The binder covers a largely acidic surface of the target, a glyoxalase-related protein domain-containing protein from Nitrobacteraceae. A loop rich in aspartate and glutamate leads into a helix that displays a phenylalanine between glutamates, and a second helix and the loop after it complete the site.

Target sequence: MRFFTSETRIKRDAKRLMKSLARHGQELKYTKCLDLMARLHGFSHFQEWKRTVLDGPLSTFDEDADDEAVEARFQHQECVMAEAGFAAIAGVVLDEVNPTGWRKQSFGTGEAFTHDAA

The starting binder is an antibody Fv: VH: EVQLVESGAEVKKPGSSVKVSCKASGYNIRFYGMHWVRQAPGQGLEWMGGIFRVFGFIYYAQKFQGRVTITADESTSTAYMELSSLRSEDTAVYYCARVKKKSRPGMDVWGQGTTVTVSS VL: QSALTQPASVSGSLGQSVTISCTGTSSNIGDGNEVSWYQQHPGKAPNLMIYETKRASGVSNRFSGSKSGNTASLTISGLQAEDEADYYCSSVDINDNYVFGGGTKLTVL

Modelled complex:
């Protein structure tokens, strides 16, 4: 499966992934976090993601996708984390990063979940 | 069919512990959160703690910190809540409830409830 | 963390509409946190009715939710006898803790 998101989103999530891994005792360089984020989205690495994600529609977030699609995404994400050596912390890291879901942003006004720019 | 089935009613003495089980069926508990909510007789709902995704970070309500332990066993599709140092005010119905994810935190499936009575 | 405030009771006649309020703070409702509503009949587990402004699967379109500022509202139109129950709002606060309202007893007259 492949998940299509904006370049802004994937780069912000790579920073979130790096911070989340560090909180749980794992260090991974930002460029490796970009590659890992691309793998979490069903691509082999960031350059493949960047080359493929052009002018196409963005994927529906987990909150609006059916349960079967969401479970397939989550199963893939956990598999990728395990292959990268992070099986023991995969659940908490994926929960903190939320790769395929809505990302709440606080803007001081309150209200509704918002995307990063698509 | 998604179901949560809790263990049977318990009568406990003050100072003891209780461990309530919550067996999930019809879905993979690995990918969903499980939370525990209790309700004393004639009272409202009180959140105790849970996980927004199984095997993730476990959150505990401050009131229960140090007395409650929440665990899960994926191989048996069963979640557990253990409450120690029981007091008479811990007499309540204890519910497990499924949560899809943190950004959609509505508890969409509930167990039938486990009555725990704490008396001398 | 912060309690959500609901009226202790509301009442309405068959066929009429009622609205139940749920007031919190910027840390639990007002900062974009999703509010959920539960119906509970005596002796039964709570049942999810509304998450934010959307109905849970199988819930009658007589039930609707709204939110403005730090206040969420549940509106039940066309009141029926089976709507007589306790209603709870909830959200997840900025510390990822659930908070529940104290509950509202709806009496159908």

All structures and binding effects here are inferred by computation, not observed. Numbering is sequential along each chain, and binder residues are labelled heavy or light. Each variant is built on the current lead, the best design so far, and compared with it.

The binder is first changed by heavy Phe31 to Lys and heavy Lys101 to His. What follows for predicted binding is impairment. In the starting design, heavy Phe31 in CDR-H1 lies against target Glu71, Phe74 and Gln75. Heavy Lys101 in CDR-H3 forms a salt bridge with target Asp62 and a hydrogen bond with Asn98. The variant has no reliable pose, but removing the ring or replacing a charge with mostly neutral histidine could each be costly.

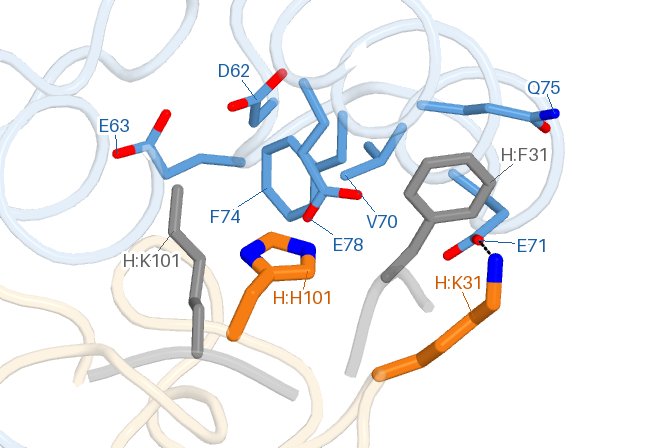
Heavy Phe31 to Lys and Lys101 to His near target Asp62, Glu63, Glu71 and Phe74, with old side chains gray, new ones orange and target residues blue. Here and below, any dashes link polar atoms that lie close in one sampled model; the text goes by what most predictions agree on, which may be fewer bonds.

Checked in silico, heavy Arg104 to Glu with light Glu34 to Leu looks like a downgrade. Heavy Arg104 rests on target Glu63, while light Glu34 has no stable partner. The new arrangement is uncertain, though a glutamate beside the acidic loop would plausibly be repelled.

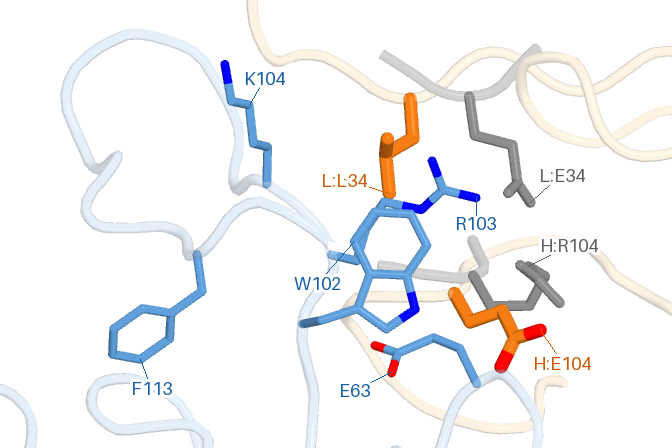
Heavy Arg104 to Glu and light Glu34 to Leu, with target Glu63, Trp102 and Lys104.

The way I read the prediction, heavy Phe31 to Arg with light Gly32 to Lys is a loss for binding. Light Gly32 has no regular contact to lose, whereas heavy Phe31 packs on the target helix. No dependable structure emerges, but this second case suggests that positive charge cannot replace that ring, even with glutamates nearby.

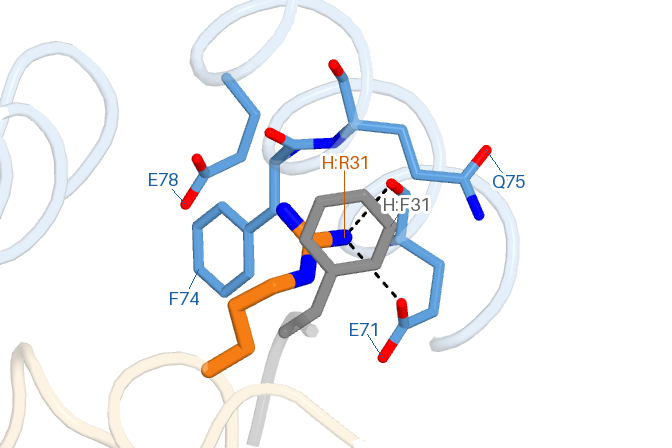
Heavy Phe31 to Arg beside target Glu71, Phe74, Gln75 and Glu78.

Changing light Gly30 to Ala and light Gly32 to Lys has no net effect on predicted binding, so the starting design remains the current lead. Light position 30 makes no lasting contact either way. The pose shifts, light Lys32 meets target Lys104, and heavy Lys102 packs against target Asp95. Since light Lys32 is tolerated here, heavy Arg31 is the likelier cause of the previous loss.

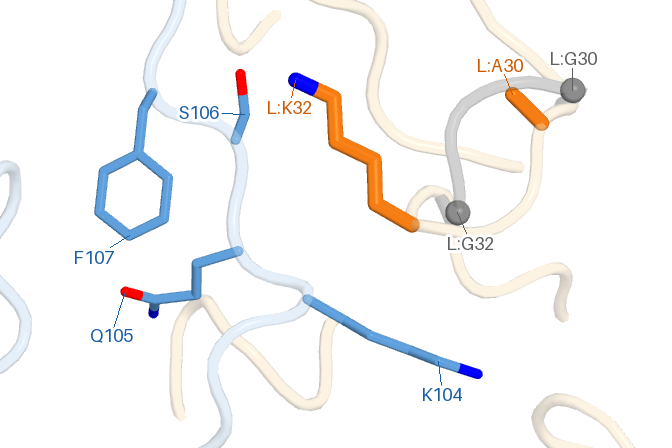
Light Gly30 to Ala and Gly32 to Lys near target Lys104 to Phe107, with the old binder laid onto the new pose.

In silico, light Asp31 to Tyr with light Gly32 to Asn looks like a step down. Of these CDR-L1 residues, only the aspartate reaches the target in the current lead, grazing Lys104. The variant cannot be placed with confidence, and so slight a contact does not explain the result.

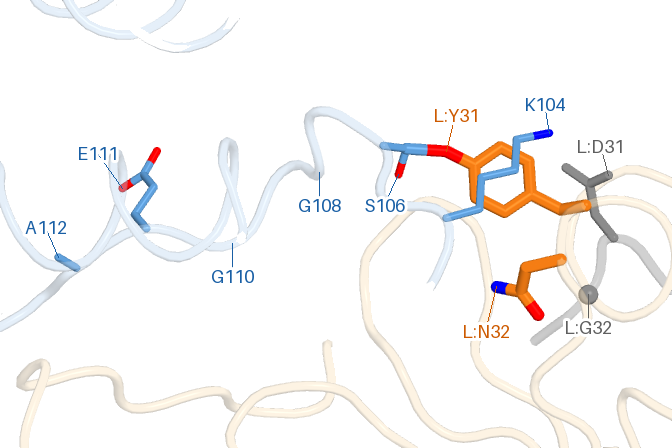
Light Asp31 to Tyr and Gly32 to Asn near target Lys104, Ser106 and Glu111.

As I see it, heavy Phe57 to Leu is a large gain for predicted binding, and it becomes the current lead. The phenylalanine in CDR-H2 only brushes target Val92, but leucine settles against Gly91, Val92 and Asp95. The pose shifts, and heavy Phe52, Val54 and Phe55 gather on target Phe74, although heavy Lys100 loses its salt bridge to target Asp67. This lone substitution earns the credit, perhaps because a smaller, branched side chain lets the whole loop seat against the helices.

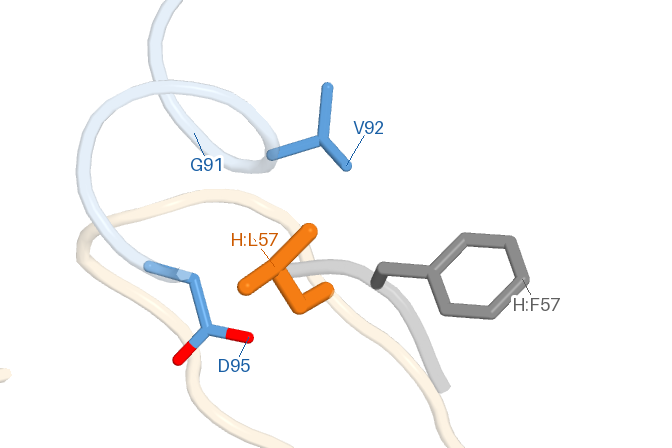
Heavy Phe57 to Leu against target Gly91, Val92 and Asp95, with the old binder laid onto the new pose.

The binder is next changed by heavy Ser103 to Thr and light Asp31 to Gly. What follows is a large predicted enhancement, and both are carried forward. The serine only skims target Glu63, Asn98 and Trp102. Threonine, which keeps the hydroxyl and adds a methyl group, both hydrogen bonds to Glu63 and packs against it. In the shifted pose, heavy Lys101 gains a salt bridge to that same glutamate. Light Gly31 makes only glancing contact with target Lys104 and Gln105, so the contacts point toward the threonine, but the two effects are not separated.

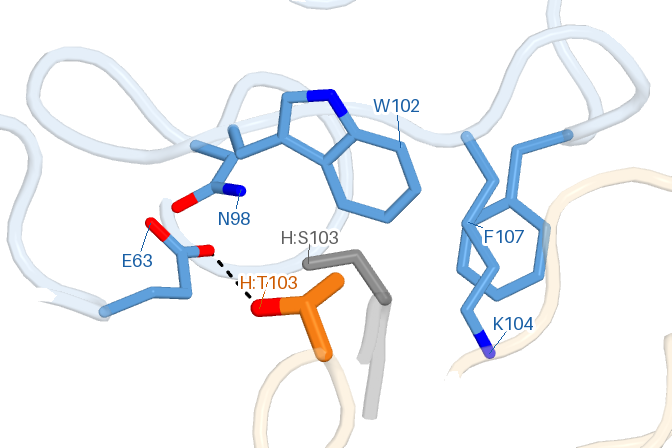
Heavy Ser103 to Thr among target Glu63, Asn98 and Trp102.

Checked computationally, heavy Phe31 to Tyr with heavy Tyr32 to Asn looks like a downgrade. Heavy Tyr31 keeps the contact with target Glu71 but not with Phe74, and the short heavy Asn32 gives up the packing its predecessor had on target Asp67. The pose moves, and CDR-H3 loses hydrogen bonds and a salt bridge to the acidic loop. Either substitution could be responsible.

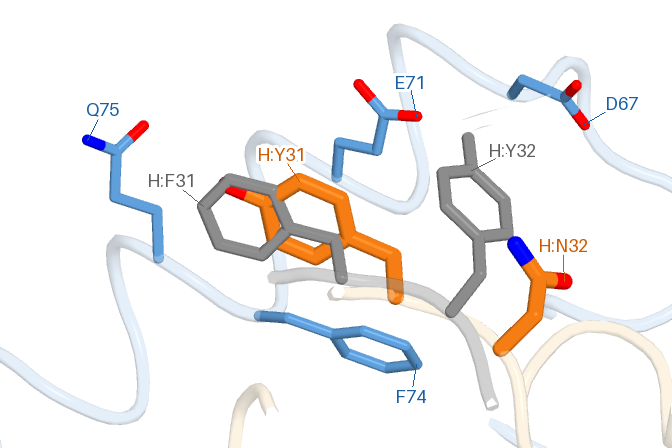
Heavy Phe31 to Tyr and Tyr32 to Asn, with target Asp67, Glu71 and Phe74.

I read heavy Phe31 to Met with heavy Arg98 to Val as a large loss for predicted binding. In the current lead, heavy Phe31 covers target Glu71 and Phe74, and heavy Arg98 just reaches target Asp67. Without a trustworthy pose, we can only infer that flexible methionine imitates a flat ring poorly, or that the charge at the base of CDR-H3 matters.

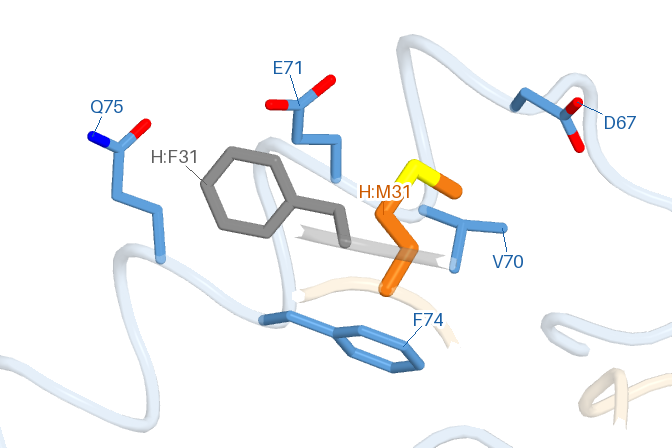
Heavy Phe31 to Met near target Val70, Glu71 and Phe74.

Changing heavy Arg30 to Glu and heavy Phe55 to His brings severe predicted impairment. The arginine pairs with target Glu78, and the phenylalanine sits among target Phe74, Gly91 and Leu94. The variant's pose is unresolved, but the old one would set acid against acid and put a polar ring on a hydrophobic patch.

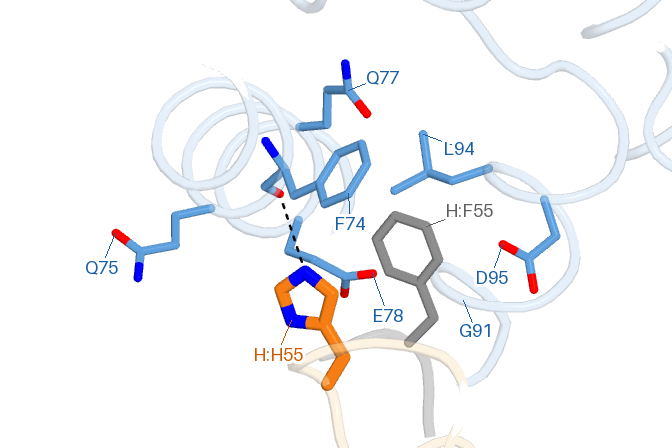
Heavy Phe55 to His among target Phe74, Gly91 and Leu94.

Modelled alone, heavy Lys102 to His looks like a downgrade. Histidine still packs against target Asp95, but the lysine's salt bridge to it is gone, as is the hydrogen bond from heavy Lys100 to the backbone of target Asp62. Touching the aspartate is apparently not enough without a full positive charge.

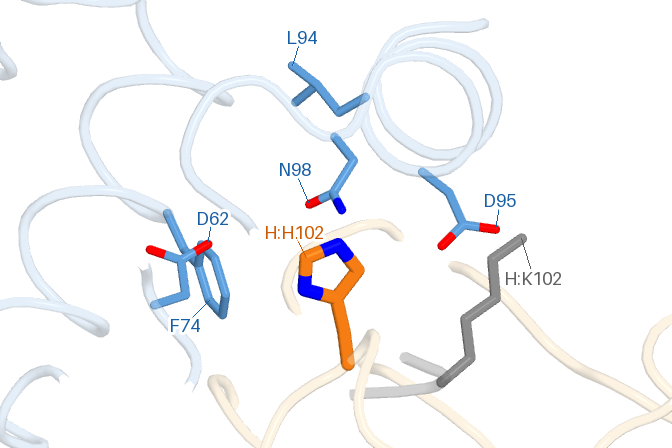
Heavy Lys102 to His near target Asp95 and Asn98, with the old binder laid onto the new pose.

To my eye, heavy Lys100 to Arg with heavy Lys102 to Arg is a large loss for modelled binding. Heavy Lys100 hydrogen bonds to the backbone of target Asp62 and Ala65; arginine keeps only Ala65 and adds a salt bridge to Asp67. Heavy Arg102 leaves target Asp95 for Phe74 and Asn98, and heavy Lys101 loses its bridge to target Glu63. Charge is conserved, so the reach and shape of the charged group probably matter too.

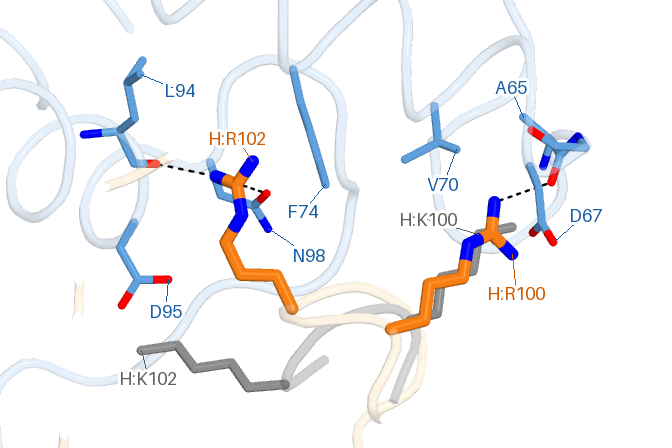
Heavy Lys100 to Arg and Lys102 to Arg, with target Ala65, Asp67, Phe74, Asp95 and Asn98.

The binder is changed by heavy Leu57 to Thr and heavy Lys100 to Asn, and the expected result is strong impairment. The leucine lies on target Val92 and Asp95, while the lysine holds the backbone of the acidic loop. No convincing pose is found. Both replacements are shorter and may fail to reach those partners.

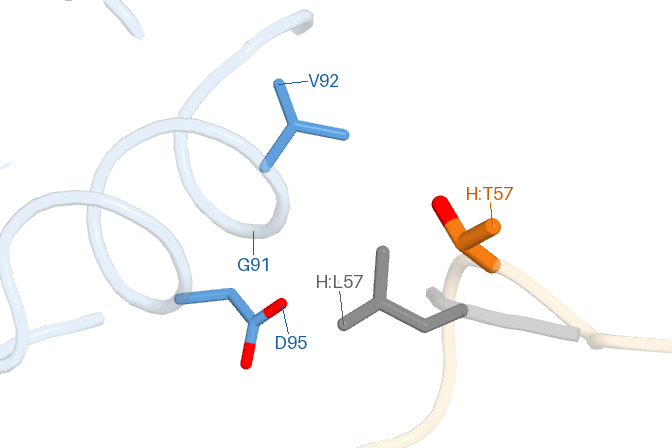
Heavy Leu57 to Thr beside target Gly91, Val92 and Asp95, with the variant laid onto the earlier design's pose.

Checked in silico, heavy Phe31 to Tyr with heavy Val54 to Met looks like an upgrade, and it becomes the current lead. Tyrosine keeps the packing on target Glu71 and Phe74, adds Gln75, and hydrogen bonds to Glu78. The longer methionine extends valine's contact with target Phe74 to Glu78. As the pose shifts, heavy Thr103 reaches target Phe113, while heavy Phe52 and Leu57 lose their packing. Heavy Tyr31 fared worse when paired with heavy Asn32, so its companion substitution evidently matters, and neither change here can claim the gain alone.

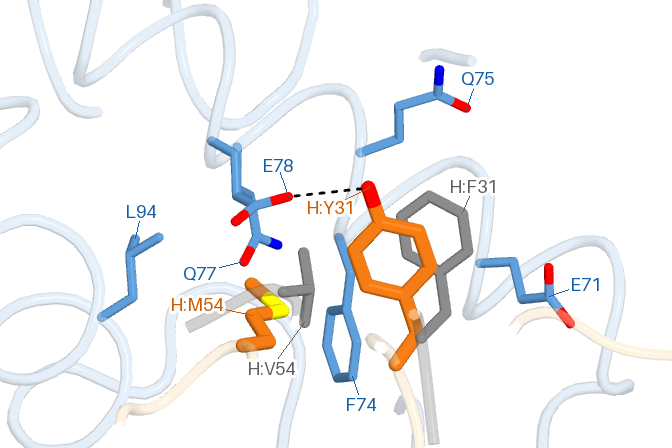
Heavy Phe31 to Tyr and Val54 to Met against target Glu71, Phe74, Gln75 and Glu78.

The way I see it, heavy Arg104 to Asp is a large loss for computed binding. The arginine forms a salt bridge with target Asp64, hydrogen bonds to the backbone of Glu63, and lies against Glu63 and Trp102. Aspartate merely grazes target Arg103, the pose shifts, and neighbouring CDR-H3 residues lose contacts with the acidic loop. This isolates what the earlier glutamate suggested: an acid suits this position poorly, probably through repulsion as well as lost contacts.

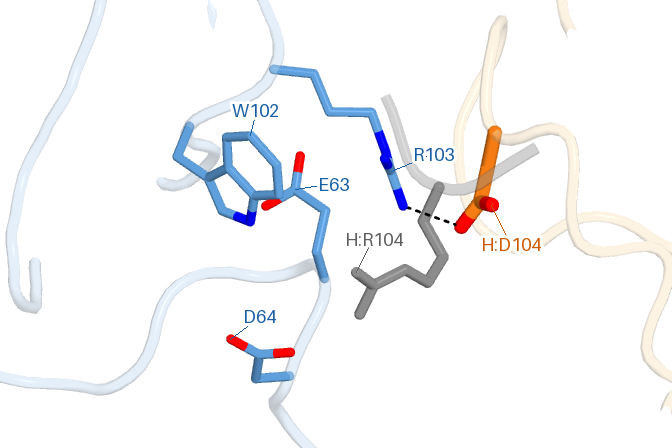
Heavy Arg104 to Asp near target Glu63, Asp64, Trp102 and Arg103.

With heavy Lys102 to Gly and light Glu34 to Phe, what follows for predicted binding is impairment. Light Phe34 packs on target Trp102, which the glutamate hardly reaches, but glycine forfeits the salt bridge to target Asp95. Other contacts come and go, including the loss of heavy Phe55 from target Phe74. As with histidine at heavy position 102, the missing charge is a likely cost.

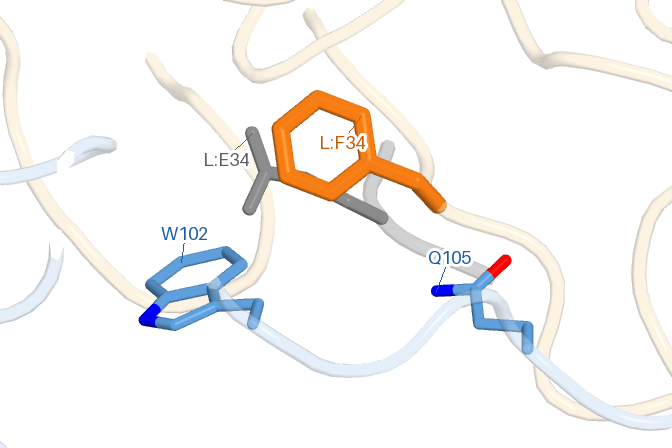
Light Glu34 to Phe beside target Trp102 and Gln105.

In silico, heavy Tyr32 to Pro with heavy Leu57 to Phe looks like a downgrade. Heavy Tyr32 packs on target Asp67 and Glu71 and hydrogen bonds to both, to Asp67 through its backbone; proline keeps none of this. Heavy Leu57 only brushes target Asp95 in the current lead, whereas phenylalanine, in a different pose, spreads over target Val92, Asp95, Glu96, Gly108 and Gly110. Wider contact at one position need not mean a better interface overall.

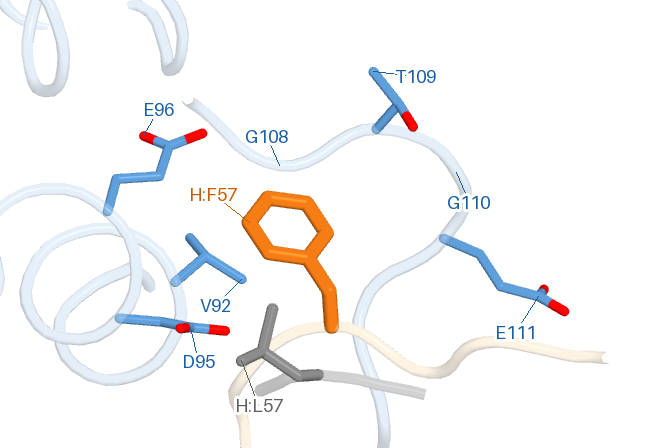
Heavy Leu57 to Phe near target Val92, Asp95, Glu96 and Gly108, with the old binder laid onto the new pose.

The best design overall carries heavy Phe31 to Tyr, Val54 to Met, Phe57 to Leu and Ser103 to Thr, together with light Asp31 to Gly. Its predicted binding is far better than that of the starting design, and its interface is modelled with confidence.

Final sequence: VH: EVQLVESGAEVKKPGSSVKVSCKASGYNIRYYGMHWVRQAPGQGLEWMGGIFRMFGLIYYAQKFQGRVTITADESTSTAYMELSSLRSEDTAVYYCARVKKKTRPGMDVWGQGTTVTVSS VL: QSALTQPASVSGSLGQSVTISCTGTSSNIGGGNEVSWYQQHPGKAPNLMIYETKRASGVSNRFSGSKSGNTASLTISGLQAEDEADYYCSSVDINDNYVFGGGTKLTVL

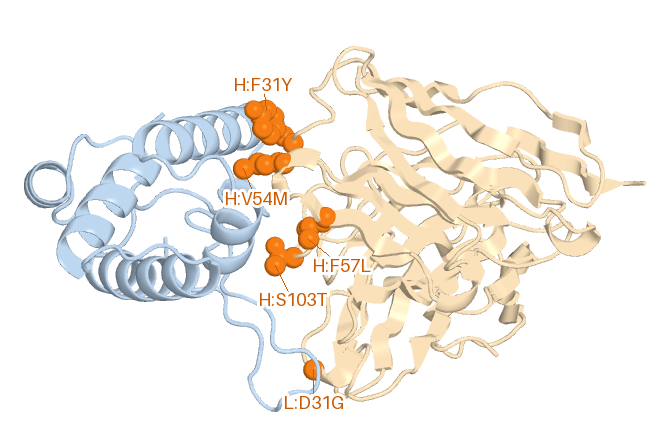
The whole final complex, with the target pale blue, the binder pale orange and side chains that differ from the start as orange spheres.

Against this target, the predictions favor an interface carried mainly by the heavy chain, with a positively charged CDR-H3. Heavy Arg98 pairs with target Asp67, heavy Lys101 with Asp62 and Glu63, and heavy Lys102 with Asp95. Heavy Arg104 and light Lys54 share target Asp64. Heavy Lys100 holds the backbone of the acidic loop, and the small, hydroxyl-bearing heavy Thr103 fits against target Glu63.

On the helices, they favor aromatic and hydrophobic side chains around target Phe74, supplied by heavy Tyr31, Met54 and Phe55. Heavy Tyr32 and Arg30 flank this patch, engaging target Glu71 and Glu78 respectively. Leucine is preferred to phenylalanine at heavy position 57, even though its final contact is slight.

The clearest things to avoid are an acid at heavy position 104 and loss of the lysine at heavy position 102. Paired substitutions also argue, less directly, against removing the rings at heavy positions 31 and 32, reversing the charge at heavy position 30, making heavy positions 55 or 57 polar, and assuming that arginine can stand in for lysine in CDR-H3.